# Substitutions in a nanobody modelled against cobaltochelatase

The target was a cobaltochelatase from Cyanobacteriota, possibly a single domain of the enzyme. The binding site was a mainly helical surface, bordered by a loop and mixing acidic with hydrophobic side chains.

Target sequence: MHRIPATPGGWNPDTEGVIFIEQNPAPIIFITSADTDIQTTAACLEKLPEDFPSMRVVNLLQLQQELTIDTYAEEVLSHAKVIILRLLGGRSYWSYGLEVCKDTVSQTNASLFILPGDDRPDAELFSQSNMSISQVNLLWRYLTEGGVENFANGFKFIANTCLNTNYSYQLPLEIPRLGIYSCFN

Starting nanobody: DVQLQESGGGSVQAGGSLTLSCTASGLTSRYFVTGWYRQAPGKERELIATITSFGFTKYKDSVQGRFIITRDNTGDNTKSTVTLQMNRLKPEDTAVYYCNTIEARTGEETWGQGTRVTVSS

Backbone model:
């Protein structure tokens, strides 16, 4: 099977070709460009219950090419029940991928969380989600405060809200910070 | 199988315009990318424009601002028509133009037969 054949004159001026992601589907898909999100998610898996829904995390930078995200959507996102996006630089950074994700959930009825990648709330990104603003803001608070415990509680919140589970979880643990804008509750 | 039908080639004087069409049938993927390539005599085939299922476009620098790729957004993914509007044509645009489609599910690439464009000075 050819994924992308070599062509005379070269389309791929910025790569050696289009990269296809080989990843098994799972009910929870987390797309982020932050390596710390990926590392923290991996670490928190040991603290999640053994029966926790399967999760996949993918670096957004691997999904920059349009054919790559198109293929990922048909093979992986189409099976997800929850898709979590953390976007650096707002909508315009990954506008095509955002449209593919929104189209996918419109077909599957999966939950879509769209979050800024920094510590500033972004009502426009929150509103692009198909969940309530309070739910999206709560998940964003877990991920922004960070750490293994907050991530684990955030994923339990997601599973309870979107996947009909009943795990116990705590609200986000806030770290005291002088002169910061982290108090939204 | 995907099948591509190209049309709209021909001869035109420099400064003129032509419209190429590419109609794909037999598409099975929800997402696919359509591209226009051209091959001038003695040169390698080169990609000049692409359009995605959602109408996002990319252009080679040499045609940016002169060529416009569009697609029919009717939502029937078993057929798709992509149009390349070529404006302010130059003699160096003389080539055989090919459309190409890549389906996302399979990665399968399909080529049209090519249509000749000649731009005389």
């Amino acid at each position: 099977m050819h994924r992308i054949p070599a062509t005379p004159g070269g389309w791929n001026p910025d790569t050696e070709g289009v990269i296809f992601i080989e990843q098994n589907p799972a009910p929870i898909i987390f797309i982020t460009s932050a390596d710390t999100d990926i590392q923290t998610t991996a670490a928190c898996l040991e603290k999640l219950p053994e029966d926790f829904p399967s999760m996949r995390v993918v670096n957004l930078l691997q999904l920059q090419q349009e054919l790559t995200i198109d293929t990922y959507a048909e093979e992986v996102l189409s099976h997800a029940k929850v898709i979590i996006l953390r976007l650096l630089g707002g909508r315009s950074y990954w506008s095509y991928g955002l449209e593919v994700c929104k189209d996918t959930v419109s077909q599957t009825n999966a939950s879509l969380f769209i979050l800024p990648g920094d510590d500033r709330p972004d009502a426009e990104l929150f509103s692009q989600s198909n969940m309530s603003i309070s739910q999206v803001n709560l998940l964003w608070r877990y991920l922004t405060e960070g750490g293994v415990e907050n991530f684990a509680n955030g994923f339990k919140f997601i599973a309870n809200t979107c996947l009909n589970t009943n795990y116990s979880y705590q609200l986000p643990l806030e770290i005291p910070r002088l002169g910061i804008y982290s108090c939204f509750n | 199988d995907v099948q591509l039908q190209e049309s709209g080639g021909g001869s035109v004087q420099a400064g003129g315009s032509l419209t190429l069409s590419c109609t794909a049938s037999g598409l099975t993927s929800r997402y696919f990318v359509t591209g226009w390539y051209r091959q001038a005599p003695g040169k390698e085939r080169e990609l000049i424009a692409t359009i995605t299922s959602f109408g996002f476009t990319k252009y080679k620098d040499s045609v940016q601002g002169r060529f416009i790729i569009t697609r029919d957004n009717t939502g029937d993914n078993t057929k798709s028509t992509v149009t390349l509007q070529m404006n302010r044509l130059k003699p160096e645009d003389t080539a055989v133009y090919y459309c190409n489609t890549i389906e996302a599910r399979t990665g399968e690439e399909t080529w049209g037969q090519g249509t000749r464009v000649t731009v005389s000075s």

All structures and outcomes came from computational prediction, and none from an assay. Each mutant was compared with the parent, meaning the best design so far. Numbering is sequential along each chain and follows no antibody scheme.

## T to I at position 106

In the nanobody's CDR3, T106 only grazed target M1 and H2. With isoleucine there, the mutant ranked level with the parent, which was retained. I106 made no lasting contact, so its greasier side chain apparently had nothing to bury against.

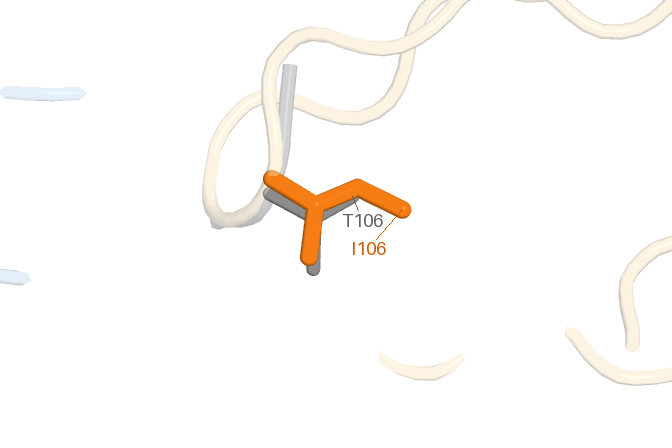
T to I at position 106, with no target residue near enough to draw; close-ups show the old side chain in gray, the new in orange and target residues in blue. Here and below, any dashes link polar atoms that lie close in one sampled model; only those that persist from model to model count as bonds in the text.

## G to L at position 107

The neighboring G107 lightly brushed target R3. Leucine was favored by the calculation, and this mutant became the parent. L107 lay against target I4 and F20, probably covering hydrophobic surface that glycine, lacking a side chain, had left exposed.

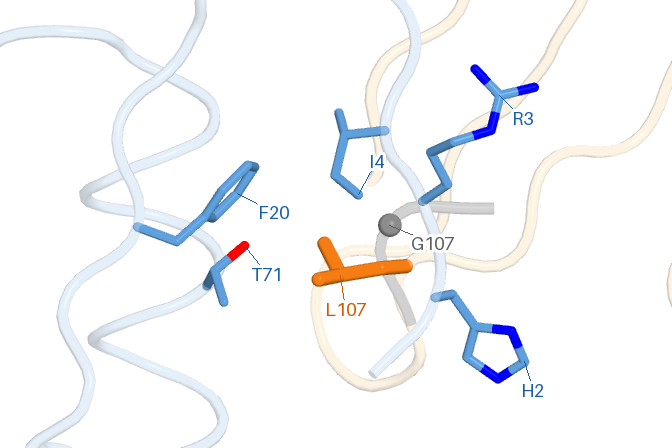
G to L at position 107, with target H2, R3, I4, F20 and T71.

## R to G at position 30, F to L at 56 and L to F at 107

R30 in CDR1 formed a salt bridge with target D103, a backbone hydrogen bond to E74 and a contact with Q107. F56 in CDR2 rested on target S95 and Y96, and L107 on I4 and F20. The triple mutant ranked far lower and was discarded. No reliable binding arrangement emerged, and the loss could not be assigned to one substitution.

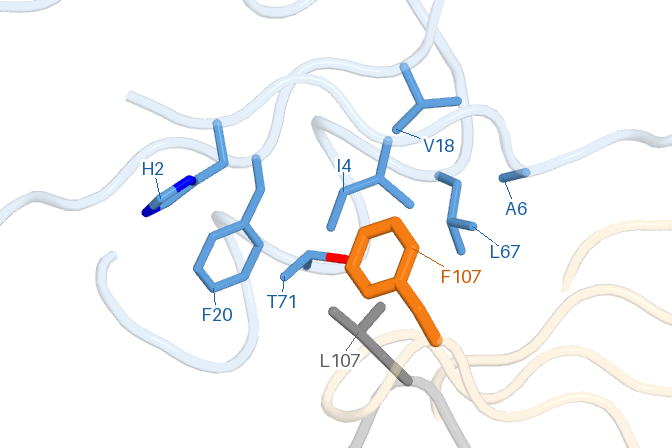
L to F at position 107, with target I4, F20, L67 and T71.

## F to L at position 54

F54 in CDR2 sat against target Y96, E99, V100 and D103. Predicted affinity was higher with leucine, giving a new parent. L54 touched the same residues, but the nanobody shifted: its Y31 gained a hydrogen bond to the backbone of target T104, F56 reached E99, and L107 reached L67. The smaller side chain may have allowed a snugger fit.

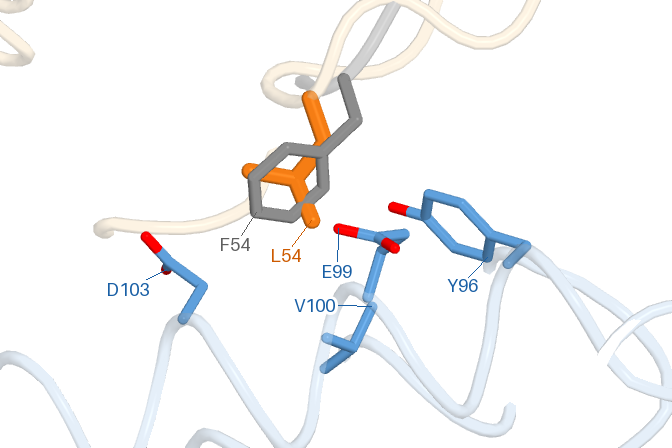
F to L at position 54, with target Y96, E99, V100 and D103.

## F to Y at position 32, V to I at 33 and G to D at 55

F32 and V33 in CDR1 only skimmed target D70, while G55 in CDR2 had no persistent partner. This mutant scored above the parent and replaced it. Y32 and D55 added no contacts, whereas I33 nestled against target W11, E66 and L67. The pose shifted, and nanobody Y31 lost a hydrogen bond to the backbone of target V100. Isoleucine's extra reach was a plausible cause of the gain, though this mutant alone could not establish it.

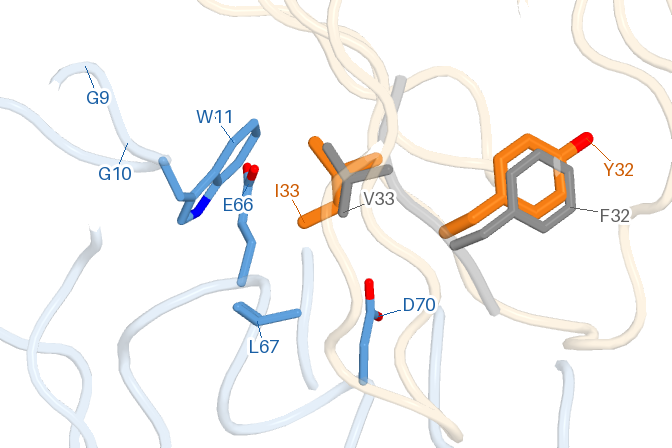
V to I at position 33 and F to Y at 32, with target W11, E66, L67 and D70.

## T to S at position 50

T50 in CDR2 leaned on target W11. Serine made no clear difference to the ranking and was not kept. The W11 contact vanished, as did the backbone hydrogen bond from nanobody A104 to target T71, while nanobody T52 gained a hydrogen bond to Y96. These changes may have offset one another.

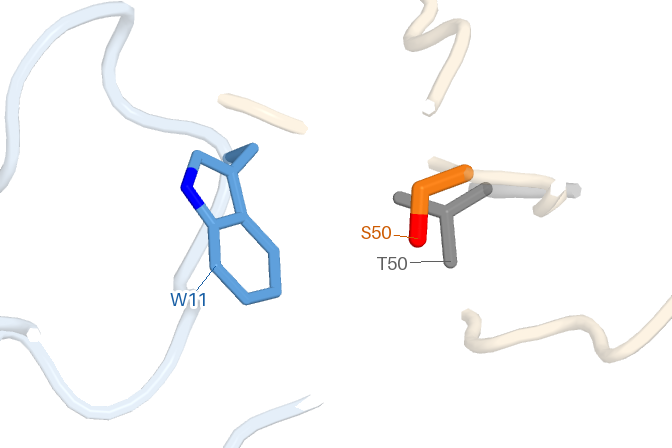
T to S at position 50, with target W11.

## L to F at position 54

L54 contacted target Y96, E99, V100 and D103. Restoring phenylalanine was disfavored by the calculation, so leucine stayed. The ring touched the same residues, but nanobody R30 lost its hydrogen bond to target Q107. Both comparisons suggested that the smaller side chain fitted better.

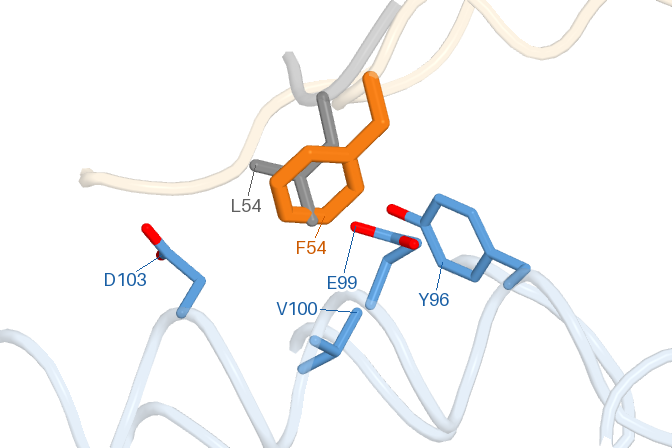
L to F at position 54, with target Y96, E99, V100 and D103.

## R to F at position 30, Y to Q at 31 and E to G at 109

R30 engaged target E74, D103 and Q107. Y31 lay among D70, A73, E74, V100 and D103, hydrogen bonding to E74, D103 and T104. E109 in CDR3 just brushed target T7, G10 and W11.

The mutant scored far below the parent and was dropped. F30 could not form the salt bridge, Q31 kept bonds to E74 and D103 but packed only against D70, and G109 had no stable contact. Nanobody K58 also lost its salt bridge to target E66. Weaker CDR1 anchoring was a likely cause, though no substitution was isolated.

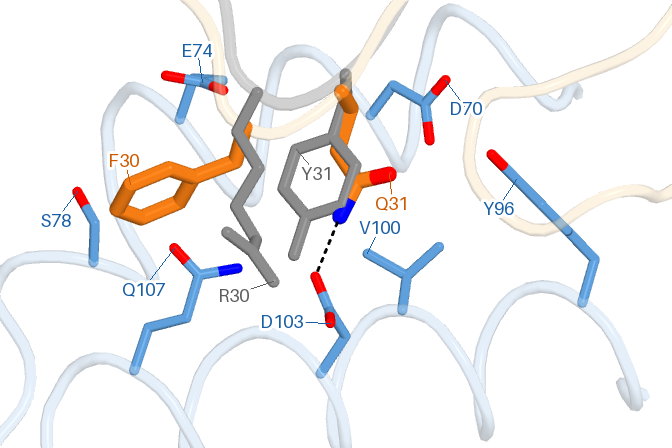
R to F at position 30 and Y to Q at 31, with target D70, E74, V100, D103 and Q107.

## E to L at position 103

The nanobody's E103, in CDR3, had no regular contact with the target. Leucine left predicted affinity essentially unchanged, and the parent stood. L103 likewise found no partner, and the loss of the hydrogen bond from nanobody R30 to target Q107 carried no evident cost.

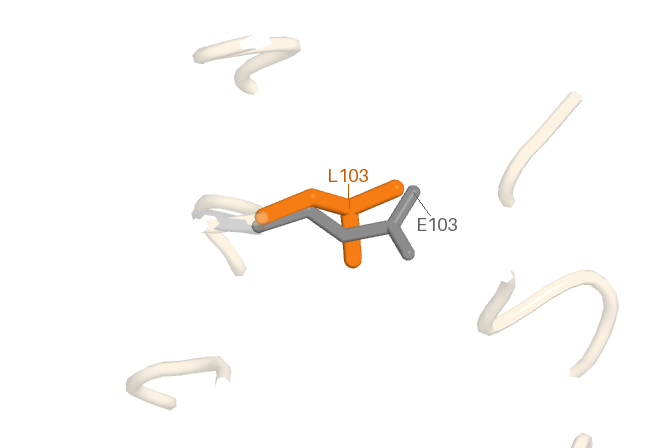
E to L at position 103, with no target residue near enough to draw.

## A to H at position 104

A104 in CDR3 sat against target D70, its backbone hydrogen bonded to T71. Histidine was strongly disfavored and was not adopted. H104 touched D70, T71 and E74 and hydrogen bonded to E74, but the T71 bond disappeared. The pose shifted, taking nanobody I33 and T50 off target W11. The bulkier ring probably gained local contacts at the expense of the wider fit.

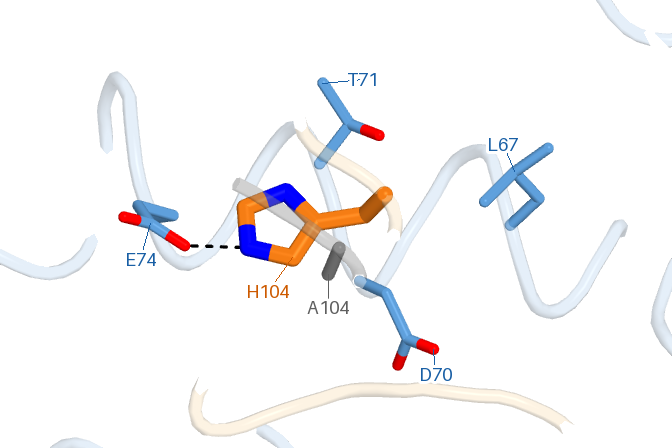
A to H at position 104, with target L67, D70, T71 and E74.

## R to E at position 30

R30 paired its positive charge with target D103 and hydrogen bonded to E74 and Q107. Glutamate was expected to hurt binding severely, so arginine remained. The mutant could not be placed with confidence. Charge reversal presumably exchanged a salt bridge for repulsion from the acidic D103 and E74.

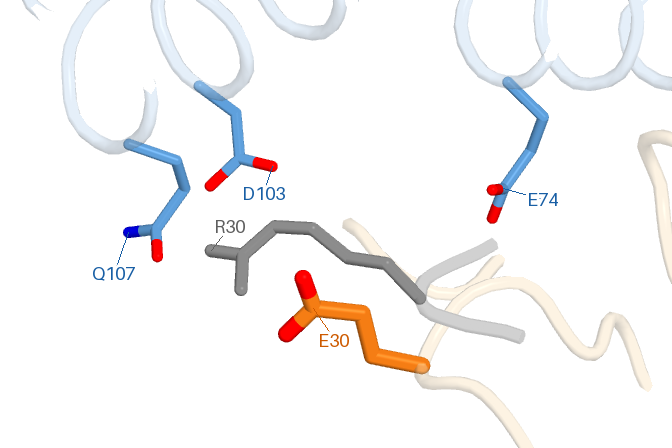
R to E at position 30, overlaid on the parent's pose, with target E74, D103 and Q107.

## L to W at position 54

L54 occupied the patch formed by target Y96, E99, V100 and D103. The tryptophan mutant ranked much lower and was set aside. W54 contacted only D103, to which it hydrogen bonded. Nanobody K58 gained contact with target W11, but I33 lost it, and Y31 no longer packed against D103. The order of leucine, phenylalanine and tryptophan suggested limited room here.

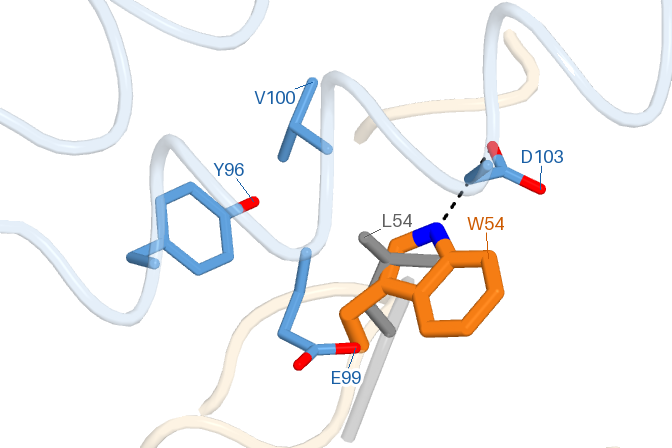
L to W at position 54, with target Y96, E99, V100 and D103.

## I to V at position 33

I33 touched target W11, E66 and L67. Returning to valine lowered predicted affinity, and isoleucine was retained. V33 merely grazed D70, and nanobody A104 lost its backbone bond to target T71. This reversal isolated a contribution from I33, whose extra carbon probably helped it reach the hydrophobic W11 and L67.

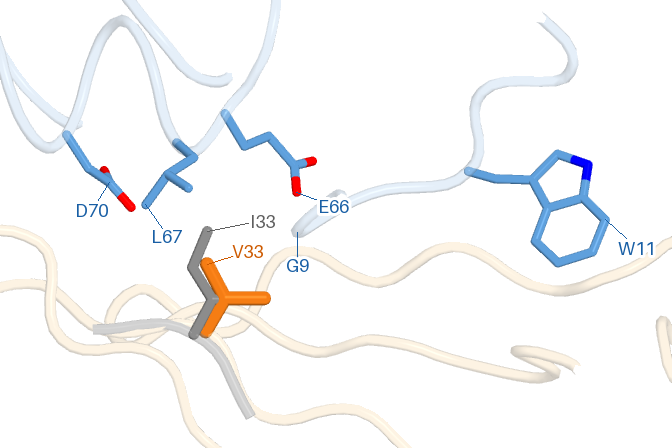
I to V at position 33, with target W11, E66, L67 and D70.

## R to T at position 30, F to P at 56 and K to G at 58

R30 and, in CDR2, K58 formed salt bridges with target D103 and E66, respectively, while F56 covered S95, Y96 and E99. The mutant scored well below the parent and was not kept. It adopted a different pose, with T30 lacking a steady partner, P56 brushing target A123 and the G58 backbone bonding to S127. Removing both charges and a ring together probably left too little to hold the original arrangement.

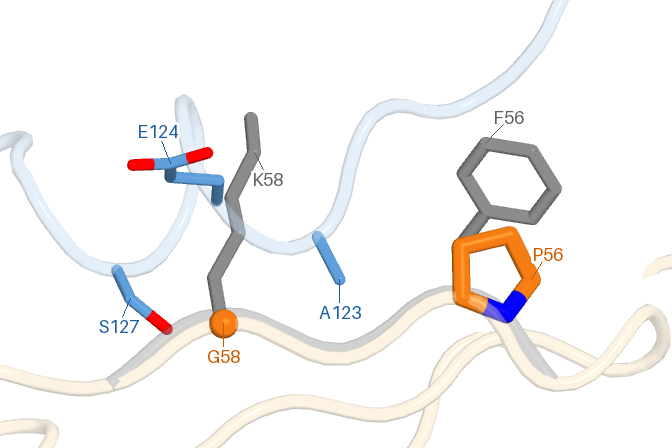
F to P at position 56 and K to G at 58, with the parent overlaid on the new pose beside target A123, E124 and S127.

## Y to A at position 31

Y31 combined packing against target D70, A73, E74, V100 and D103 with hydrogen bonds to E74, D103 and T104. Predicted affinity fell sharply with alanine, so tyrosine stayed. No dependable pose was found, consistent with the ring and its hydroxyl serving as a central anchor.

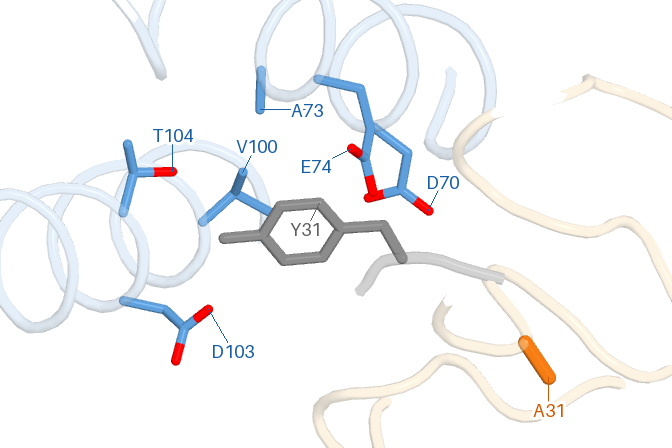
Y to A at position 31, overlaid on the parent's pose, with target D70, A73, E74, V100, D103 and T104.

## R to G at position 105, T to S at 106 and E to Q at 109

In CDR3, R105 formed a salt bridge with target E74, T106 had no lasting contact, and E109 skimmed T7, G10 and W11. The mutant ranked about even with the parent, which was kept. The G105 backbone bonded to target T71, S106 grazed F20, and Q109 rested on T7. In a shifted pose, nanobody R30 and Y31 lost their backbone bonds to E74, while S29 and A104 gained contacts with it, perhaps in compensation.

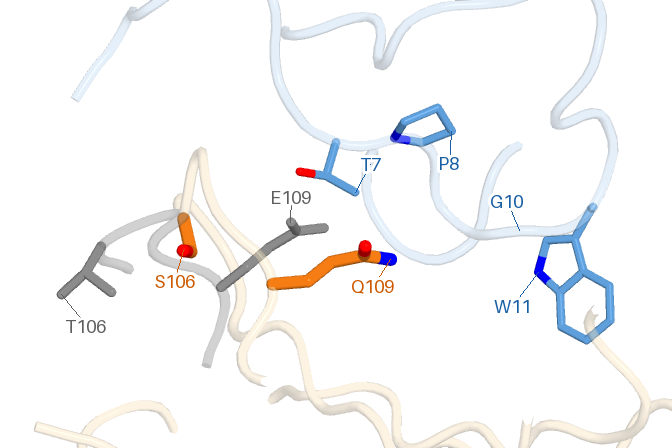
E to Q at position 109 and T to S at 106, with target T7, P8, G10 and W11.

## The final design and the target's preferences

The best design ranked far above the starting nanobody and had a confidently predicted interface. It carried F to Y at position 32, V to I at 33, F to L at 54, G to D at 55 and G to L at 107.

Final nanobody: DVQLQESGGGSVQAGGSLTLSCTASGLTSRYYITGWYRQAPGKERELIATITSLDFTKYKDSVQGRFIITRDNTGDNTKSTVTLQMNRLKPEDTAVYYCNTIEARTLEETWGQGTRVTVSS

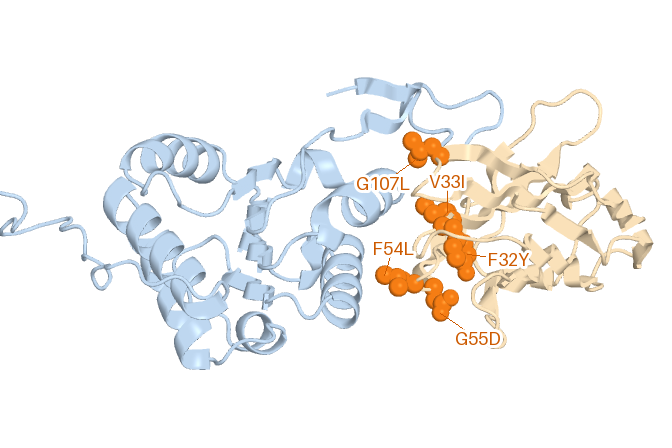
The final complex, with the target in pale blue, the nanobody in pale orange and side chains differing from the start as orange spheres.

The predictions favored a CDR1 anchor of positively charged R30 beside target D103 and Y31 packed and hydrogen bonded between E74 and T104. Around it, they favored medium-sized aliphatic side chains: I33 against target W11 and L67, L54 against Y96 and V100, and L107 against F20 and L67. Nanobody F56 and K58 also held the interface, although neither was tested alone, while positions 50, 103 and 106 tolerated the substitutions tried.

The calculation argued against a negative charge at position 30, shortened side chains at 31 or 33, and bulky rings at 54 or 104, where leucine and the small alanine, respectively, were preferred.